# Fitting a nanobody to a tRNA 2-thiouridine-synthesizing protein

How can a binder cover greasy side chains while accommodating the polar groups among them? The site on this target, a tRNA 2-thiouridine-synthesizing protein from Pseudoalteromonas ulvae, spans helices and strands and mixes both kinds of chemistry. Hiding a nonpolar group from water is generally favorable, whereas a buried polar group needs a new partner.

All structures and binding outcomes here are a model's predictions, and none comes from an experiment.

Target sequence: MTLHIISKTSQHVPLDKIKPIVSSNDTVLLIADACYDFARYQQINSQQLLLLAPDATARLSTDDLAQLNTITHSQWVELTLTHQQIISW

Starting nanobody: QVQLVESGGGLVQPGGSLRLSCAASGSIFSVLFMGWYRQAPGKQRELVAHIFEDGRTYYADSVKGRFTISRDNAKNTVYLQMNSLKPEDTAVYYCNELREAEDSDDDGPPKLKLSWGQGTQVTVSS

Predicted complex (target, then binder):
């Protein structure tokens, strides 16, 4: 299982580069400005899509947040301990 | 390989101040965040503060306004300034760093690794 951390909008990291590398057993975490593009990143076939809560709440509407799974900084560290690989985009 | 070494811990009275340092050694790689965690006896390790590569900071509610995280990129060092210390701040303080791993492929996306220091004891007591 791999944790994929995406920090940029899809203009800077083309989705066609990411999709082939992400497994259906992997986790995708959006941080920083990547949170703006959550809808495009939902196209990735991963086990789950997560957003870092401070970054998501700073960038997204309440209506968008209600449909998304957010995590705390402490939960992020736990993910790094439970995944065999961590990849940054 | 990166090694993290904490320093600056000690015994202080309530209301006192300490400044923790965490120096990173080894090859310079991309760092996503650096941070401080603490663990009191019989409790789980908890987040104190993070600082990201772009300078954004995050603090636990229990330390907001009293603690300040900062970094010196030239020295690869992160600091935690702790003011107005309380007995409940007593813990071993660990620094950590999420950074590009040494075995990252040049052609692929960077692989990251979470590294921890050995910890430094902070005791706040009369």
């Amino acid at each position: 299982m791999t944790l994929h951390i995406i920090s940029k909008t899809s203009q800077h990291v083309p989705l066609d580069k990411i999709k082939p590398i992400v497994s259906s057993n992997d986790t995708v975490l959006l941080i920083a400005d990547a949170c703006y593009d959550f809808a495009r990143y939902q196209q990735i076939n991963s086990q789950q899509l997560l957003l870092l809560a401070p970054d998501a709440t700073a960038r997204l509407s309440t209506d968008d947040l209600a449909q998304l799974n957010t995590i705390t900084h402490s939960q992020w560290v736990e993910l790094t301990l439970t995944h065999q690989q961590i990849i940054s985009w | 390989q990166v090694q993290l070494v904490e320093s600056g811990g000690g015994l202080v009275q309530p209301g006192g101040s300490l400044r923790l340092s965490c120096a990173a050694s080894g090859s310079i790689f991309s760092v996503l965040f650096m941070g401080w965690y603490r663990q009191a006896p019989g409790k789980q390790r908890e987040l104190v503060a993070h600082i990201f590569e772009d300078g954004r900071t995050y603090y636990a509610d229990s330390v907001k306004g009293r603690f300040t995280i900062s970094r010196d990129n030239a020295k690869n060092t992160v600091y935690l300034q702790m003011n107005s210390l309380k007995p409940e701040d007593t813990a071993v303080y660990y620094c950590n760093e999420l950074r590009e791993a040494e075995d990252s492929d040049d052609d692929g996306p960077p692989k990251l690794k979470l590294s921890w220091g050995q910890g430094t004891q902070v005791t706040v007591s009369s």

Numbering is sequential along each chain and follows no antibody scheme. Residues belong to the nanobody unless marked as the target's, and CDR1, CDR2 and CDR3 are its variable loops. Each mutant is made from and compared with the working design, the best so far.

## The loops and the hydrophobic face

What happens when L32F in CDR1, E53F in CDR2 and P110A in CDR3 come together?

Result: The mutant ranks higher and becomes the working design. L32 lies against target I5, I31 and W76; F32 keeps target W76 and reaches target S88. F53 meets target I31, whereas E53 has no lasting partner. A110 preserves the backbone hydrogen bond to target S88, and framework Y37 gains a hydrogen bond to target E78. The new rings may cover nonpolar surface better, but no single mutation can take the credit.

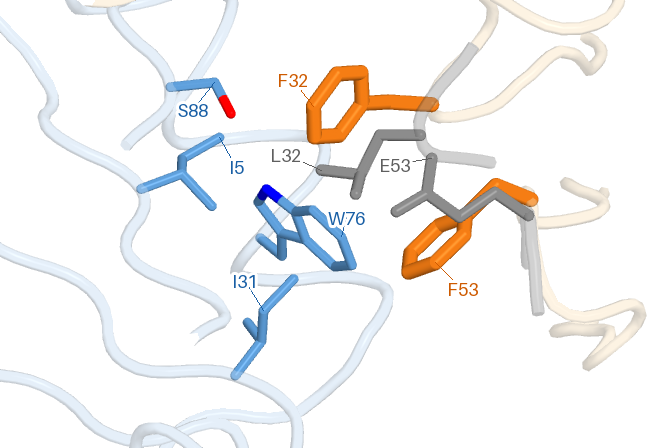
L32F and E53F with target I5, I31, W76 and S88, showing old side chains in gray, new ones in orange and target residues in blue. The close-ups each come from a single predicted structure, whose polar contacts are dashed; only those that persist from model to model count as bonds in the text.

How does F53L fare alongside L98H and L114E in CDR3?

Result: By the model, this mutant is far less likely to bind. L53 loses target I31, H98 settles against target I86, and E114 only grazes target L81, where leucine rests firmly. Y37 also loses target E78. Placing polar groups beside hydrophobic residues is one plausible cost.

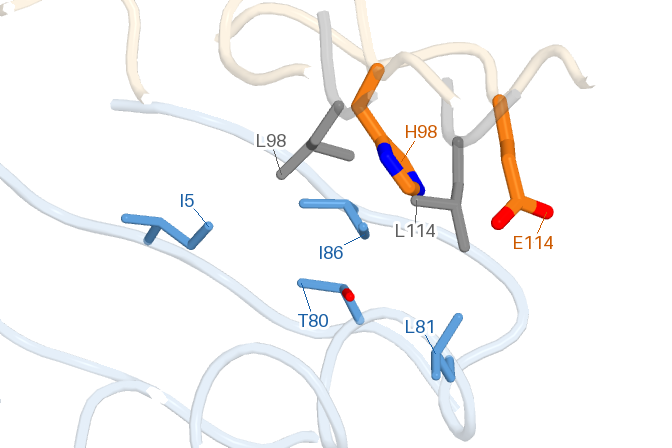
L98H and L114E with target I5, T80, L81 and I86.

## CDR2 beside the helix

What does Y58K, a positive charge in CDR2, do?

Result: It ranks far lower. Tyrosine lies across target H73 and S74, while lysine merely brushes the serine, and Y37 loses target E78 and L81. A flexible, charged chain may cover this patch poorly.

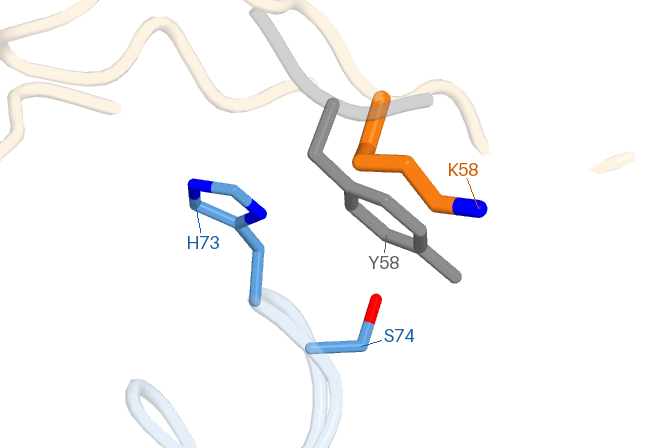
Y58K with target H73 and S74.

What about the opposite charge, Y58D?

Result: The mutant ranks lower. D58 hydrogen-bonds to target S74, but the ring's packing is gone, Y37 loses target V77 and E78, and binder D54 sits near the like-charged target D55. The new hydrogen bond apparently cannot repay these costs.

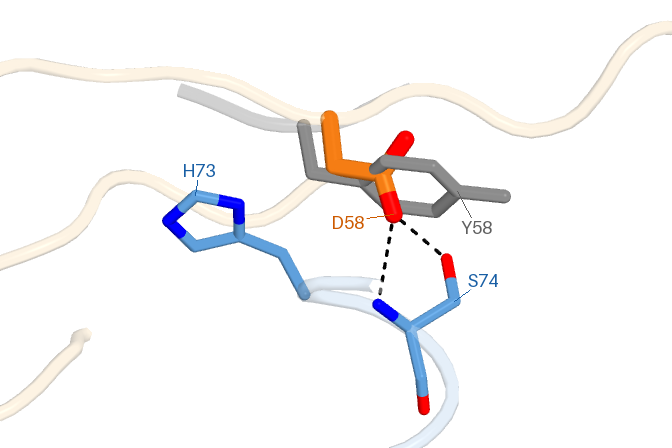
Y58D with target H73 and S74.

## CDR3 at the terminal strand

Does P109A, which removes a proline ring from CDR3, matter?

Result: The ranking is about the same, and P109 stays. Proline touches target I87 and W89, and alanine keeps only the tryptophan, suggesting that the isoleucine contact is dispensable.

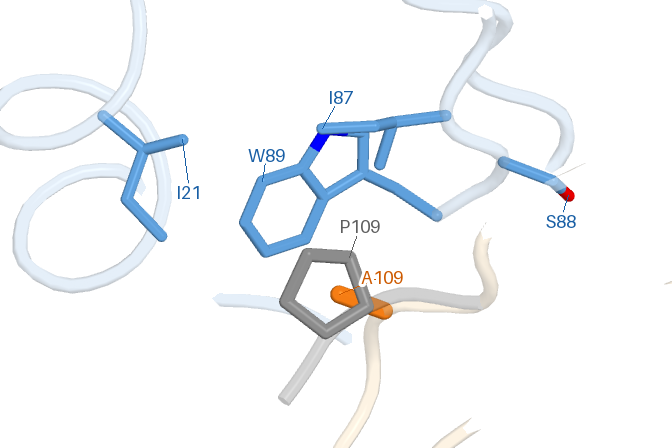
P109A with target I21, I87, S88 and W89.

And the larger side chain of P109F?

Result: This mutant is about as likely to bind, by the model, and is not kept. Phenylalanine retains target I87 and W89 and adds target I21. Extra contact does not automatically improve a design.

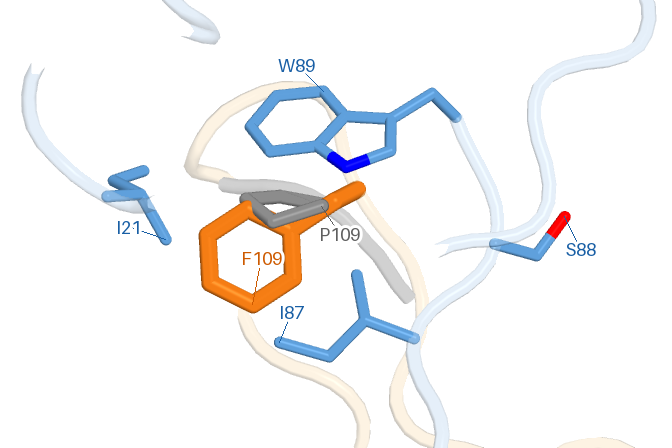
P109F with target I21, I87, S88 and W89.

What follows from R99H and G108Y, both in CDR3?

Result: The model makes binding more likely, and both mutations enter the working design. G108 has no stable partner, but Y108 reaches target V13 and W89. Position 99 makes no lasting contact before or after, and L114 loses target L81. Burial of the new ring is the likelier explanation, although the mutations are not tested separately.

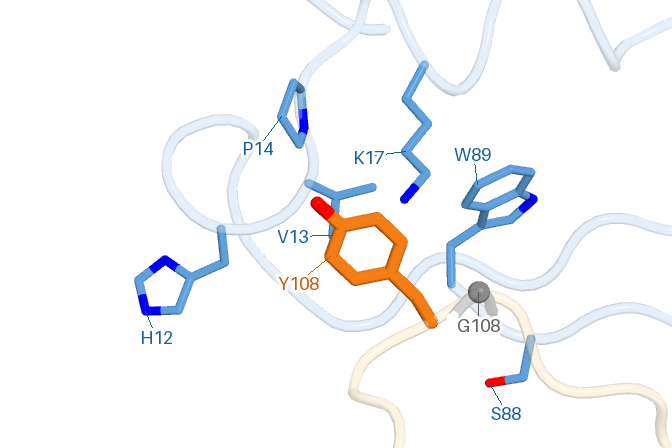
G108Y, with the old binder laid onto the new pose, beside target V13, P14, K17 and W89.

## Around the helix and the neighboring strands

How do F52L and Y58F in CDR2 combine with Y108S?

Result: The combination ranks far lower. F52 spans target H73, W76 and V77, while leucine misses the valine. F58 shifts from target S74 to target P54 and H73. S108 gives up target V13 and only skims target S88 and W89. Lost aromatic surface at 52, 108 or both may be responsible.

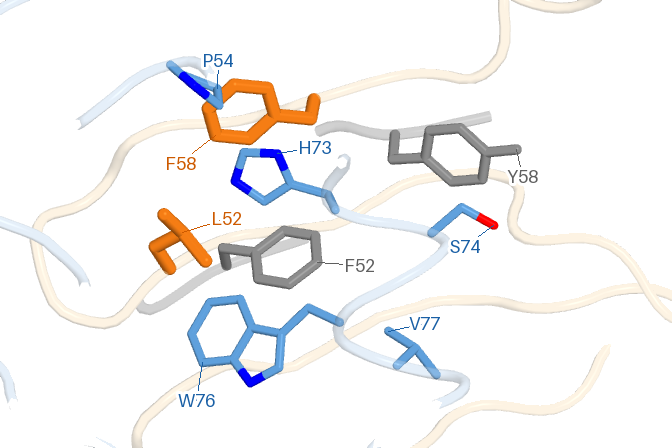
F52L and Y58F with target P54, H73, S74, W76 and V77.

What does F53V do on its own?

Result: It ranks lower. Valine fails to hold target I31, and Y37 no longer nestles against target E78, though L114 regains target L81. The larger side chain seems useful here, perhaps for its reach or for shaping the loop.

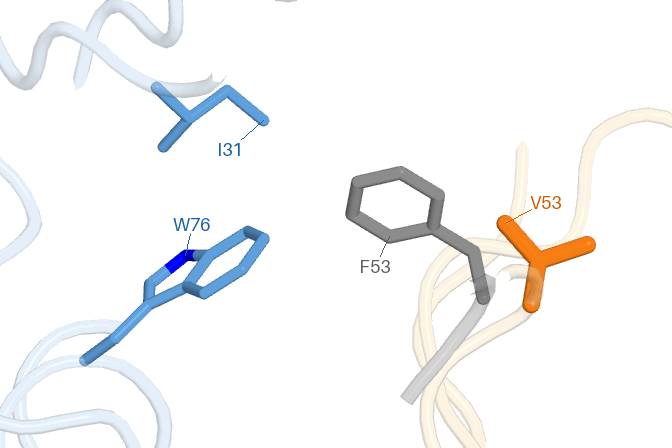
F53V with target I31 and W76.

Where do F52L, L98F and P109E together leave the design?

Result: It is far less likely to bind, by the model. F98 fits closely against target I5, T80 and I86, which leucine only brushes. However, L52 loses target W76 and V77, E109 loses target I87, and Y37 loses its bond to target E78. Any benefit from F98 may be masked by these losses.

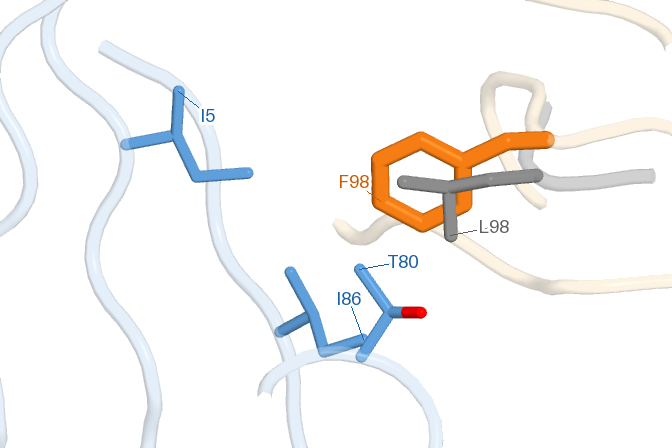
L98F with target I5, T80 and I86.

What is the effect of the hydroxyl added by F52Y?

Result: The mutant ranks far lower. Y52 keeps target H73 and W76 and hydrogen-bonds to the histidine, but loses target V77. F33 also leaves target T80, and Y37 leaves target E78. Accommodating the hydroxyl probably shifts the fit along the helix.

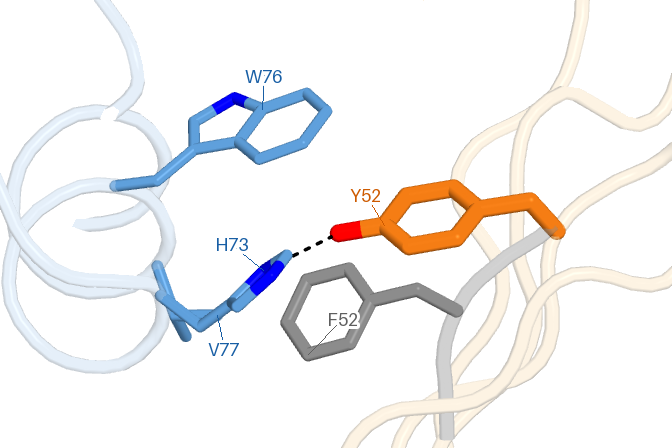
F52Y with target H73, W76 and V77.

What happens with the reversion F32L plus P109Q and L112P in CDR3?

Result: Predicted binding becomes far less likely. L32 loses target W76, and Q109 loses target I87. P112 still lies against the strand but lacks leucine's backbone hydrogen bond to target I86. Proline has no amide hydrogen to donate, making it a reasonable suspect among the three.

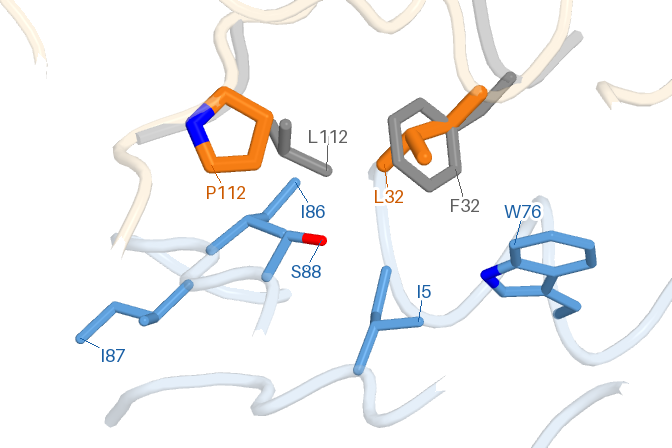
L112P and F32L with target I5, W76, I86, I87 and S88.

## CDR1 against the helix

How does the design respond to F32T with F33A?

Result: It ranks far lower. F32 touches target W76 and S88, and F33 touches target V77 and T80, while neither replacement holds a partner. Y37 loses target E78 and L81 as well. The small side chains presumably leave this surface uncovered.

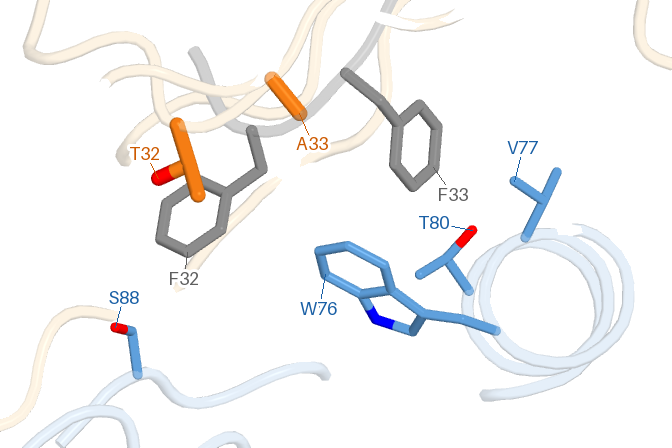
F33A and F32T with target W76, V77, T80 and S88.

What about F33I, paired with K111R in CDR3?

Result: This mutant is far less likely to bind, by the model. Position 33 trades target V77 and T80 for target W76, and Y37 again loses target E78 and L81. Arginine, like lysine, only grazes target I86. Suspicion therefore falls on isoleucine, whose branched shape may substitute poorly for a flat ring.

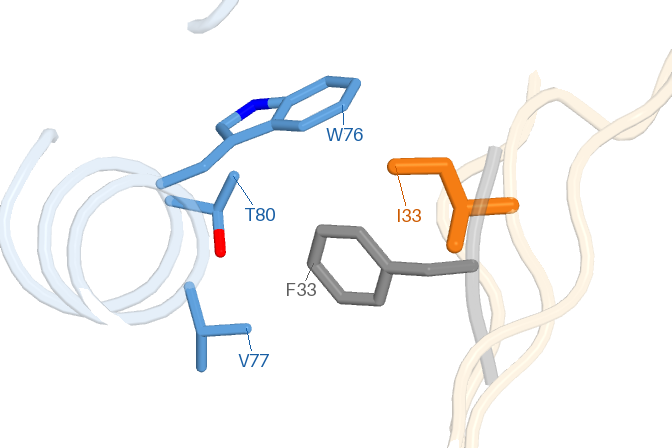
F33I with target W76, V77 and T80.

## The flanks of the interface

What does Y58V, with its small nonpolar side chain, do?

Result: It ranks higher and becomes the working design. Tyrosine at this stage rests on target S74, whereas valine meets target H73. A compact, uncharged group may fit this spot better. F53 loses target I31, so the contacts explain the gain only in part, and that pairing appears not to be essential.

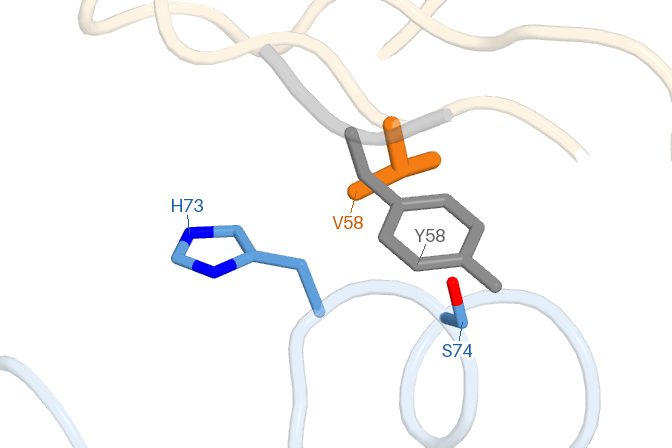
Y58V with target H73 and S74.

How does V58D, similar in size but charged, compare?

Result: It ranks far lower. Aspartate makes only glancing contact with target H73 and S74. Y37 loses target L81 and its bond to target E78, and framework L47 loses target V77. As with the earlier charged variants, stripping water from a charge here may cost too much.

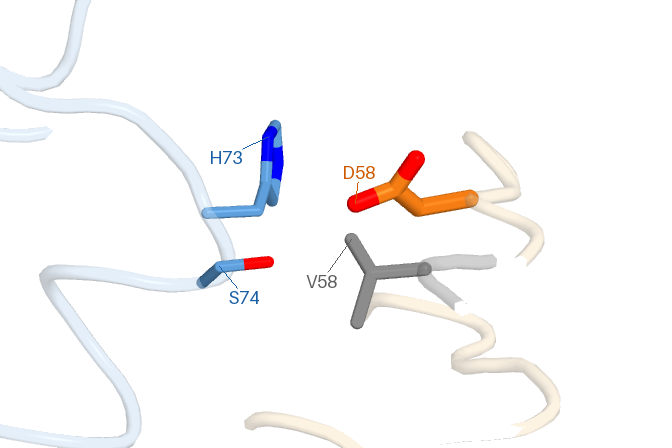
V58D with target H73 and S74.

Does S30R in CDR1 change the picture?

Result: The ranking is essentially unchanged, and S30 stays. Serine has no regular partner, and arginine only skims target S7 and S88, probably remaining mostly in water.

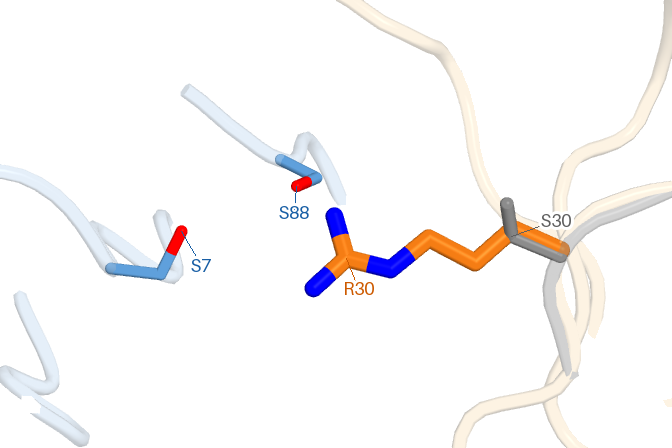
S30R with target S7 and S88.

And S30R together with A101D in CDR3?

Result: The pair ranks about level with the working design and is not kept. R30 again brushes target S7 and S88, while neither alanine nor aspartate at 101 engages the target. Charge seems tolerated at these peripheral positions.

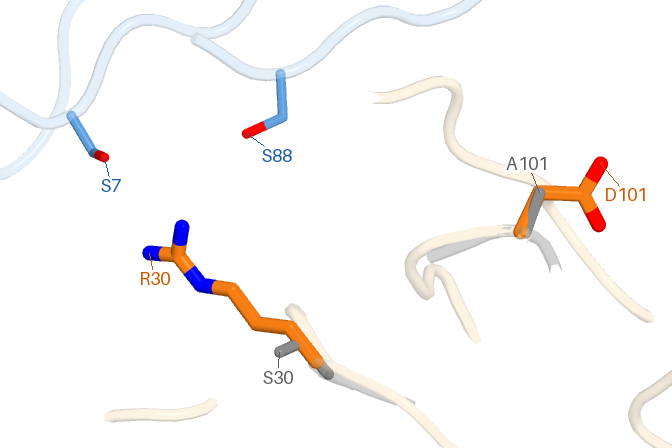
S30R and A101D with target S7 and S88.

## The whole interface

The best design overall carries L32F, E53F, Y58V, R99H, G108Y and P110A. It ranks far higher than the start, and its interface is predicted with confidence.

Final nanobody: QVQLVESGGGLVQPGGSLRLSCAASGSIFSVFFMGWYRQAPGKQRELVAHIFFDGRTVYADSVKGRFTISRDNAKNTVYLQMNSLKPEDTAVYYCNELHEAEDSDDDYPAKLKLSWGQGTQVTVSS

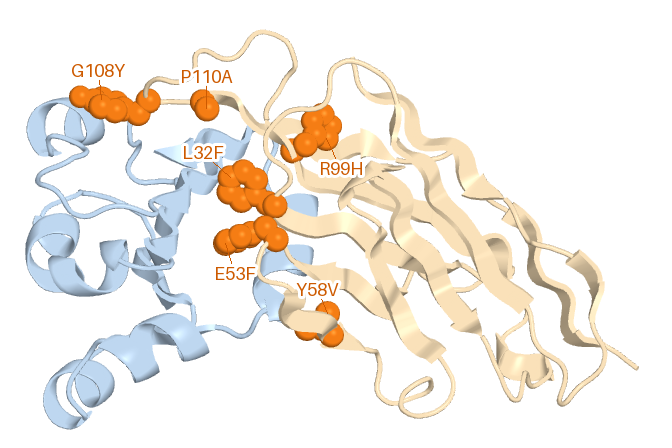
The final complex, with the target in pale blue, the binder in pale orange and side chains that differ from the start as orange spheres.

Along the target helix from H73 to L81, the predictions favor a closely fitted hydrophobic surface: phenylalanines at 32, 33 and 52 and valine at 58, supported by L47, L114 and W116. Phenylalanine is also preferred to valine at 53, although its contact does not persist. Y37 supplies a polar link to target E78, and every lower-ranking mutant loses some of that interaction, which may make it a sign of good seating.

Along the target strand from I86 to W89, the favored design makes backbone hydrogen bonds through A110 and L112. It also places an aromatic ring at 108, which ends up against target P14, K17 and W89. Position 109 accepts proline, alanine or phenylalanine.

The predictions argue against charge at 58 and an added hydroxyl at 52, even when these bring a hydrogen bond. Less certainly, because the mutations come in groups, they also disfavor smaller side chains at 32, 33, 52 and 108, polar replacements at 98 and 114, and proline at 112.